A surface that mixes charged side chains with small nonpolar residues, spread over helices and loops, requires a binder to repay the cost of displacing water while finding enough to pack against. The site studied here posed that problem on a tetracyclin repressor-like C-terminal domain-containing protein from Bosea vaviloviae. All structures and effects came from computational prediction and may not reflect real binding.

Target sequence: MGITRSSFYNAFESREAMFMEALERYLERSPDRALAVVPPEGSVCALITATFKTVCQSLARDVDAKGCLAVNSVGALCNVDAELGPKVAAHMVERLGRIETLLGVAVARGELPHDTDIAATALTLKTFLVGLNVMAKVAPDRAALWSAAGAMLASFGILRESVTREA

Starting nanobody sequence: QVQLQESGGGLVQPGGSLRLSCAASGRTDGISSASWFRQAPGKEREFVAVAILSIGRTFYADSVQGRFTVSRDDAKNTVYLQMNSLKPEDTAVYYCAITRRLGPIDSETYWGQGTQVTVSS

Computed backbone of the complex, before any changes:
């Protein structure tokens, strides 16, 4: 089977486009997608709490330990693939910015102190989400992941008990 | 009690610009943020932008980033939304929302009655 140089080049361009479309479709359905929505009213901290709980529940149901496409793509592609690596990184940075928005609104609504370090807290939350996805692949008790996430959220004053009781 | 009046909506062609205004009156002490939301027919109200006064920062929904800008005139108790490069998808009723901080972990949100923005050929 002969592959011309033009055919080979087109196959790589098509594969990149297909991967980025698959990633975008995955992110539209991800368990943390609620972090893209600023609630018009109500508790932002409750939204964050519920989202971490949903993420942990989703990881507990992932019997094949497939994990998160976006998180797995960071490990495989960033600083390795010149075309896809920067695009995957941009999606991760965009999602960090959404968490910063939510934390800013939480401060404005009086849920968190005026002096909350929004950037550091957002990075901590995002780092923890990444860590949950990685640890779910090796952790024998995925319910313990929610216990860890709950403790982390409590340490920042974000955890809301009404959401935890419904769990 | 905070009363809000939005203005500046209208009909505009794609690629055009509008500036919305939100004038606050009444009890304006303790305002911690001013936000813009929008609602298209048959859809839920969605976030557009927020100015957080206590930290001097603004944030935007992904769909409007780089096209919309929030500003304010403190002397007039007015917040603005400058909308550039408008698209048909921006067609909606636009609502201003003001949050007053009532205590360390408590607040109230007040809403205007909305102003229609229509982007169509």
């Amino acid at each position: 089977m002969g592959i011309t140089r033009s055919s080979f080049y087109n196959a790589f361009e098509s594969r990149e486009a297909m991967f980025m479309e698959a990633l975008e479709r995955y992110l539209e359905r991800s368990p943390d997608r609620a972090l893209a929505v600023v609630p018009p009213e109500g508790s932002v901290c409750a939204l964050i709490t519920a989202t971490f709980k949903t993420v942990c529940q989703s990881l507990a149901r992932d019997v094949d330990a497939k994990g998160c496409l976006a998180v797995n793509s960071v490990g495989a592609l960033c600083n390795v693939d010149a075309e896809l690596g920067p695009k995957v990184a941009a999606h991760m940075v965009e999602r960090l910015g959404r968490i910063e928005t939510l934390l800013g609104v939480a401060v404005a609504r009086g849920e968190l102190p005026h002096d909350t370090d929004i950037a550091a807290t957002a990075l901590t939350l995002k780092t923890f989400l990444v860590g949950l996805n990685v640890m779910a692949k090796v952790a024998p008790d995925r319910a313990a992941l929610w216990s860890a996430a709950g403790a982390m959220l409590a340490s920042f004053g974000i955890l809301r008990e009404s959401v935890t009781r419904e769990a | 009690q905070v009363q809000l009046q939005e203005s500046g909506g209208g009909l505009v062609q794609p690629g055009g610009s509008l500036r919305l205004s939100c004038a606050a009156s009444g009890r304006t002490d303790g305002i911690s943020s001013a936000s813009w939301f929008r609602q298209a027919p048959g859809k839920e109200r969605e976030f557009v932008a927020v100015a957080i006064l206590s930290i001097g920062r603004t944030f935007y929904a992904d769909s409007v980033q780089g096209r919309f800008t929030v500003s304010r005139d403190d002397a007039k108790n007015t917040v603005y939304l400058q909308m550039n490069s408008l698209k048909p998808e921006d067609t909606a009723v636009y609502y201003c929302a003001i949050t007053r901080r009532l205590g360390p972990i408590d607040s109230e949100t007040y809403w205007g009655q909305g102003t229609q923005v229509t982007v169509s050929s």

Residues were numbered sequentially along each chain, without an antibody numbering scheme. Each candidate was made from, and compared with, the best design so far, termed the template.

In the starting model, the nanobody's framework residues F37, F47 and W111 covered the target's V38–E41 loop and helical T101. CDR2 lay against target E100, T101 and G104, while CDR1 and CDR3 met target A108–G110. Binder R57 and D62 formed salt bridges with target E100 and R98, respectively.

## Candidate 1: S32→E/S33→F/P104→G

In CDR1, S32 packed against target A108 and hydrogen-bonded to its backbone, while S33 only grazed that residue. P104 in CDR3 lightly touched target G110. The predicted interaction with the target suffered greatly, and no reliable pose emerged. Added charge and bulk beside A108, or a more flexible CDR3, could have been responsible, but these effects were not separable.

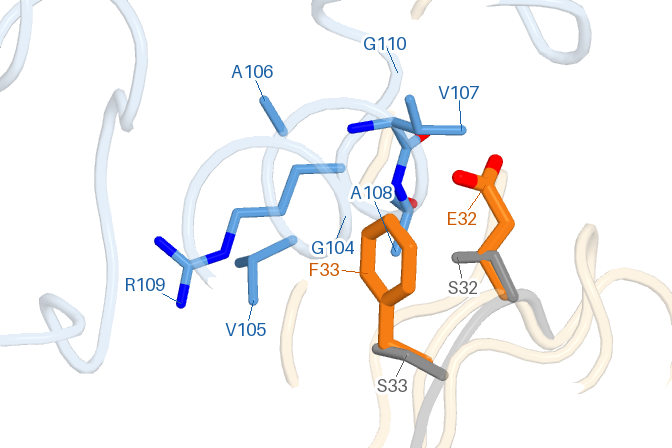
S33→F and S32→E near target A108, with the variant laid onto the earlier pose, old side chains in gray, new ones in orange and target residues in blue. These views use one predicted model apiece and draw its polar contacts as dashes; only those that persist from model to model count as bonds in the text.

## Candidate 2: S32→G/S107→Y/T109→D

These substitutions replaced S32, the partner of target A108, and two CDR3 residues. S107 packed on target R109 and hydrogen-bonded to its backbone, and T109 brushed target P40. The binder's predicted grip was greatly loosened, leaving its placement uncertain. Both serines' hydroxyls were lost and an acid was introduced near target E41, though no single change could be blamed.

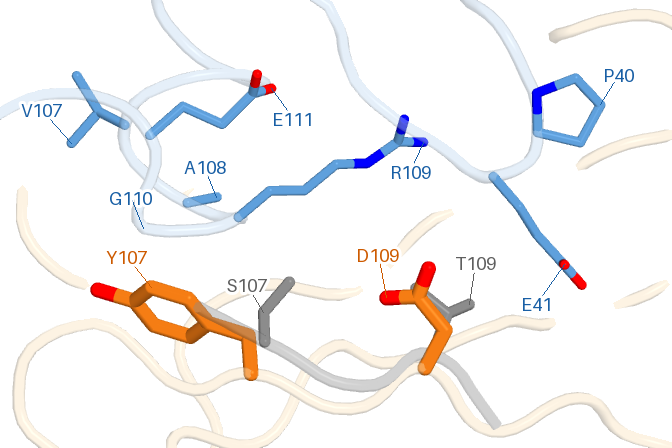
S107→Y and T109→D near target P40, E41 and R109, with the variant laid onto the earlier pose.

## Candidate 3: T99→A

T99 in CDR3 packed against target R109. The alanine form was predicted to perform far worse than the template and could not be positioned with confidence. Threonine's small, branched side chain may have supplied packing or loop support that a lone methyl group could not.

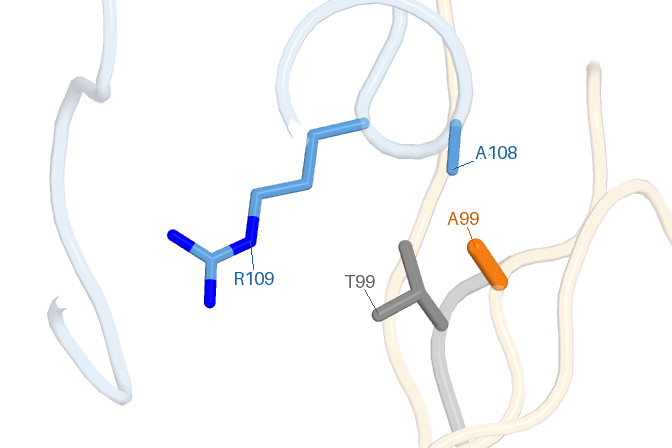
T99→A beside target A108 and R109.

## Candidate 4: T99→F

The same threonine, in contact with target R109, was exchanged for an aromatic residue. The computed verdict was reduced binding, again without a dependable pose. The penalty was smaller than for alanine, but together the results suggested that this position favored threonine's particular size or polarity.

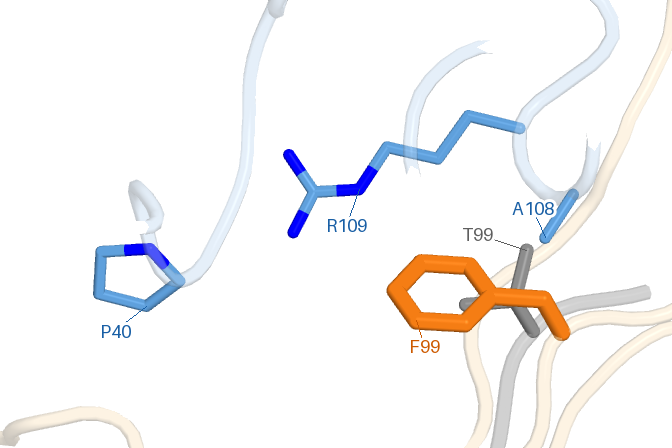
T99→F near target P40, A108 and R109.

## Candidate 5: S33→I

S33, which made only marginal contact with target A108, was examined alone. Predicted binding was greatly diminished by isoleucine, and the model settled on no trustworthy arrangement. Because the phenylalanine-containing candidate had also fared poorly, limited room between CDR1 and the target helix was a plausible explanation.

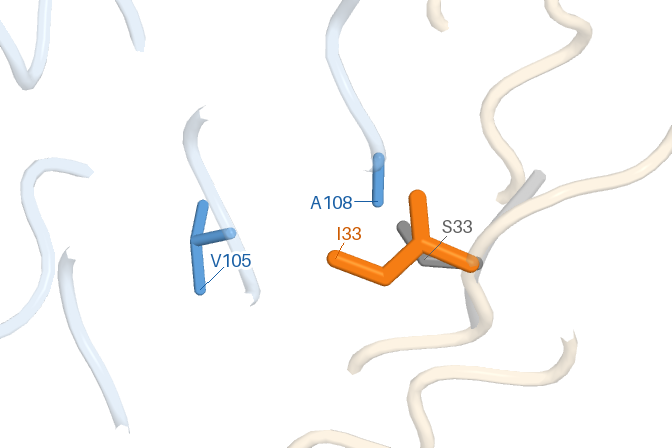
S33→I near target V105 and A108.

## Candidate 6: I105→A

I105 in CDR3 made only glancing contact with target G110. The modelled interaction benefited from alanine, and this candidate became the template. A105 formed a backbone-to-backbone hydrogen bond with G110. Glycine has no side chain for isoleucine to pack against, so trimming the binder's residue may have let the main chains approach more closely.

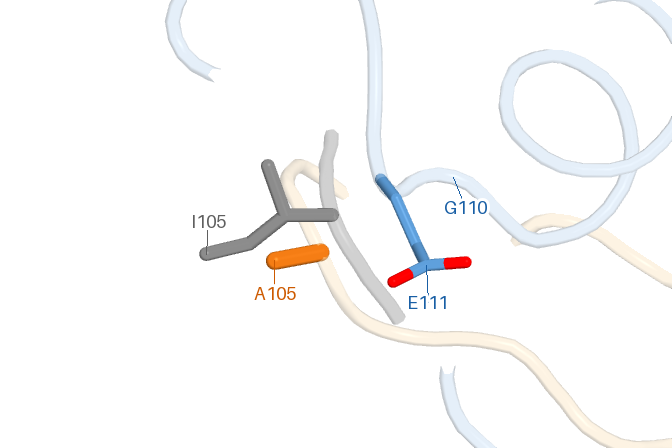
I105→A beside target G110 and E111.

## Candidate 7: S32→Y

Tyrosine replaced the CDR1 serine that packed on target A108 and bonded to its backbone. The expected grip on the target was loosened considerably, and the pose shifted.

Y32 hydrogen-bonded to the backbones of target V107 and G110 and packed on V107 and H114. Binder S33 took over the A108 contacts, and binder E44 reached target P40. However, binder F37 lost its packing on P40, and R101 and A105 lost their contacts with G110. Accommodating the ring in this setting apparently cost more elsewhere than it gained locally.

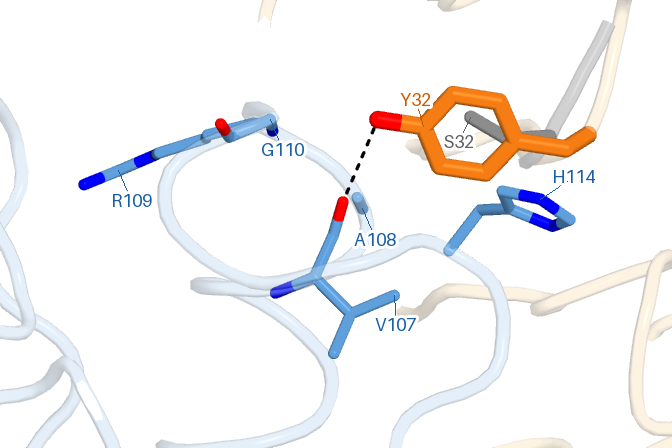
S32→Y among target V107, A108, G110 and H114, with the old binder laid onto the new pose.

## Candidate 8: I55→R

I55 in CDR2 lay at the edge of the interface, just reaching target H114 and I118. The arginine form performed far worse than the template in the prediction.

R55 packed against target D115 without forming a salt bridge. The A108 contacts passed from binder S32 to S33, and binder R45 met target P40, while R101 lost its packing on target G110. The rearrangement around CDR1 and CDR3 may have outweighed any benefit of bringing opposite charges together.

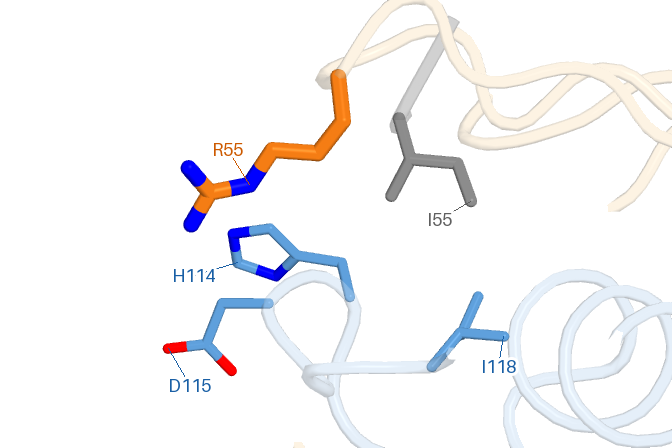
I55→R near target H114, D115 and I118.

## Candidate 9: F59→Y

F59 in CDR2 packed on target E100, T101 and I118. The verdict on tyrosine was a reduction in predicted binding. Y59 kept the E100 and T101 contacts but lost I118. The added hydroxyl gained no hydrogen bond to the target and probably suited this partly nonpolar patch less well than the plain ring.

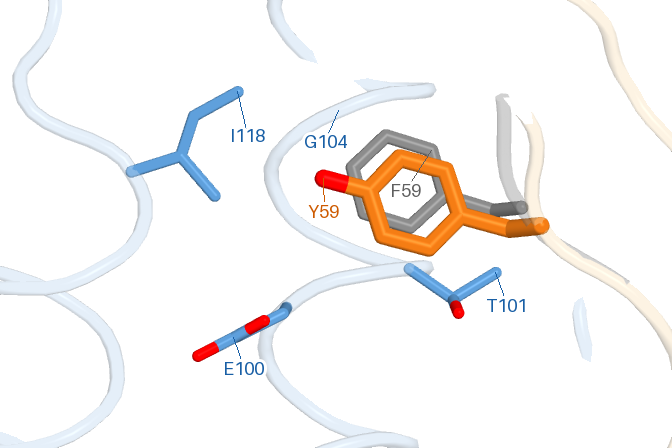
F59→Y among target E100, T101, G104 and I118.

## Candidate 10: S54→L/R57→H/F59→R

Three CDR2 residues were examined together. S54 grazed target V107 and H114, R57 formed the salt bridge with E100, and F59 packed on E100, T101 and I118. Computed binding was sharply diminished, with no credible pose. Giving up both an ion pair and an aromatic contact was a likely cause, although leucine could also have contributed.

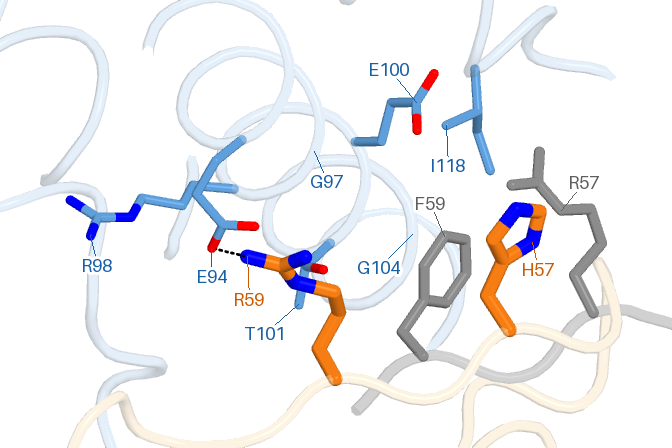
F59→R and R57→H near target E100, T101 and I118.

## Candidate 11: S33→G/R57→W/A105→G

In the template, S33 skimmed target A108, R57 paired with E100, and A105 made the backbone bond with G110. The predicted interaction suffered heavily.

W57 packed on target I118 in place of the salt bridge, and the two glycines only brushed A108 and G110, so the backbone bond was lost. Framework contacts formed with target V38, P40 and V105, but binder S32 and S107 no longer packed on A108 and R109. The new packing apparently did not make up for these losses, and no substitution could be singled out.

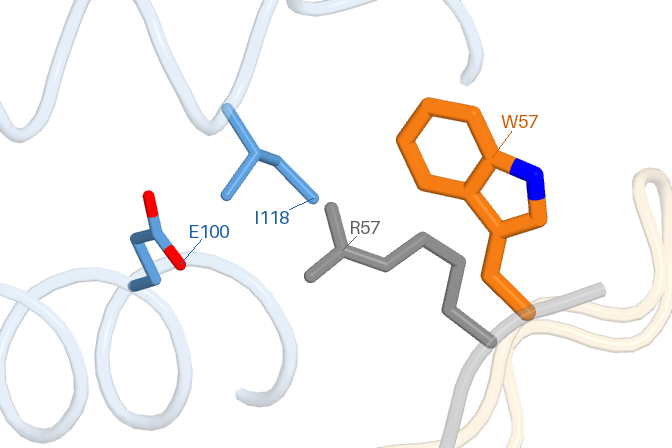
R57→W near target E100 and I118.

## Candidate 12: S107→G

S107 in CDR3 packed on target R109 in the template. Removing its side chain loosened the predicted grip. G107 remained in only faint contact with R109 and G110. Binder R101 gained a hydrogen bond to the backbone of target V107, but the bond between A105 and G110 disappeared. Greater flexibility may have unsettled this part of CDR3.

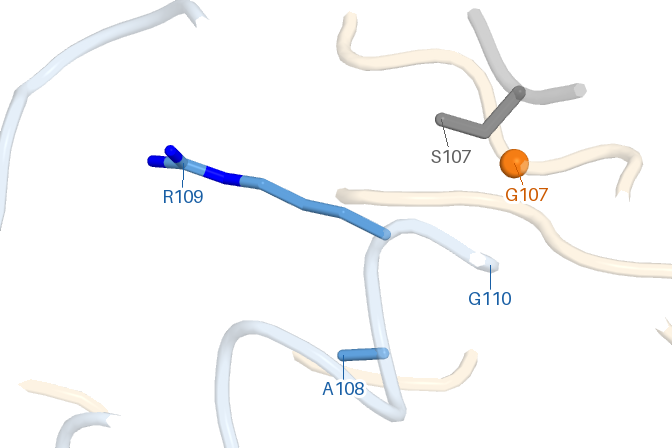
S107→G near target A108, R109 and G110.

## Candidate 13: S32→Y/S33→G/I55→R

These substitutions replaced S32, which bonded to and packed on target A108, its lightly contacting neighbor S33, and I55 at the fringe of target H114 and I118. This form was predicted to perform better than the template and replaced it, retaining A105.

Y32 packed on target G110 and hydrogen-bonded to its backbone, G33 stayed just within reach of A108, and R55 packed on H114 and D115. Binder F47 and V50 gained packing on target V105, and R45 on P40. CDR3 gave up its R101 and A105 contacts with G110 and its S107 packing on R109.

Both S32→Y and I55→R had been strongly unfavorable alone, and each time S33 had moved against A108. Glycine may have provided the room or flexibility to accommodate them, but it was never tested alone, so the gain belonged to the combination.

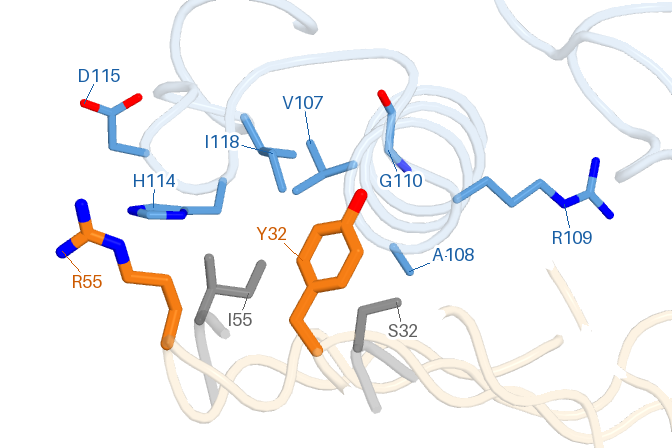
S32→Y and I55→R near target A108, G110, H114 and D115.

## Candidate 14: A34→M

A34 in CDR1 had no persistent contact with the target. The verdict on methionine was improved predicted binding, and this candidate became the template.

M34 made no steady target contact either, but other residues adjusted. G33 formed a backbone-to-backbone hydrogen bond with target A108, Y32 packed on A108, and R101 bonded to the backbone of target R109. The Y32 hydrogen bond to G110 was lost, as was packing by R45 on P40 and I52 on A108. The effect appeared indirect, perhaps arising from packing within the nanobody that repositioned its loops.

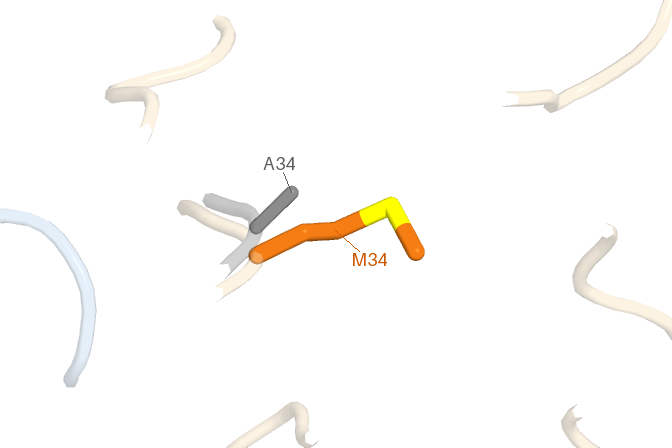
A34→M, with no target residue close enough to be drawn.

## Candidate 15: R101→Q

R101 in CDR3, which hydrogen-bonded to the backbone of target R109, was examined with glutamine in its place. Predicted binding was essentially unaffected, and the template was kept. Q101 preserved the bond and packed on target G110, while binder I52 regained contact with A108. Hydrogen bonding at this position evidently did not require a positive charge.

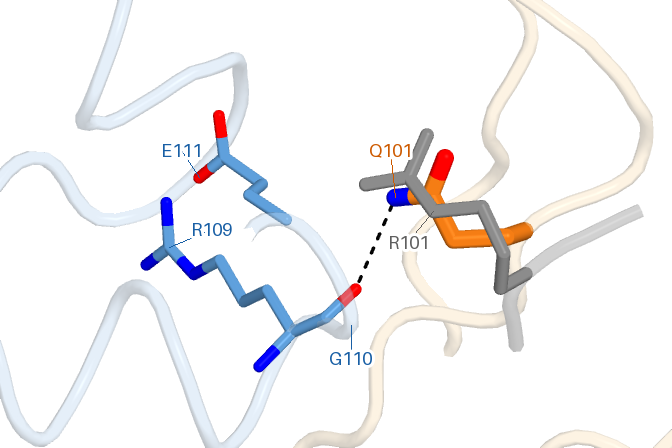
R101→Q beside target R109, G110 and E111.

## Preferred design and requirements of the site

Candidate 14 was the best design overall, carrying S32→Y/S33→G/A34→M/I55→R/I105→A. Its predicted binding was far better than that of the starting nanobody, and its interface was modelled with confidence.

Final nanobody sequence: QVQLQESGGGLVQPGGSLRLSCAASGRTDGIYGMSWFRQAPGKEREFVAVAILSRGRTFYADSVQGRFTVSRDDAKNTVYLQMNSLKPEDTAVYYCAITRRLGPADSETYWGQGTQVTVSS

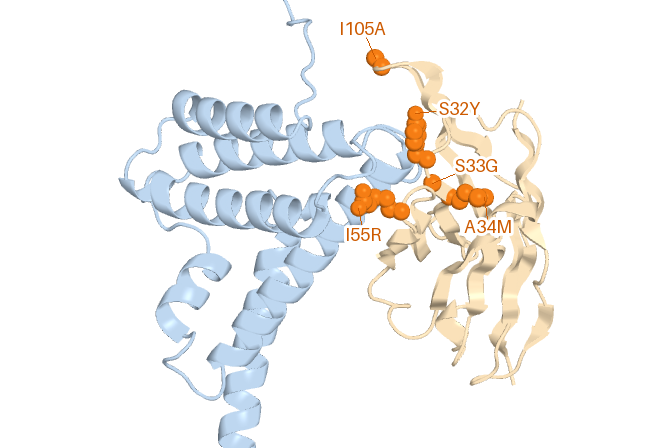
The final complex, with the target in pale blue, the binder in pale orange and side chains that differ from the start as orange spheres.

The predictions favored broad nonpolar packing combined with hydrogen bonds to the target backbone. Binder F37, F47 and W111 covered the target's V38–E41 loop, with W111 also hydrogen-bonding to E41, while F47, V50 and I52 lay along the helix from T101 to V107. These residues were never varied, so their importance was inferred from contacts alone. The same held for binder D62, which paired with target R98 despite the nearby like charge of E94. Binder R55 packed on target D115, whereas the original salt bridge from R57 to E100 was not among the final contacts.

Against target E100, T101 and I118, the models preferred phenylalanine to tyrosine at binder position 59. Around target A108–G110, they favored threonine at binder position 99, a hydrogen-bonding side chain such as arginine or glutamine at 101, alanine over isoleucine at 105, and serine over glycine at 107. In CDR1, they favored Y32 beside a G33 whose backbone could reach A108, with M34 as probable indirect support. The changes to avoid, according to the predictions, were bulk at position 33, a much smaller or larger residue at 99, and the introduction of Y32 or R55 in isolation.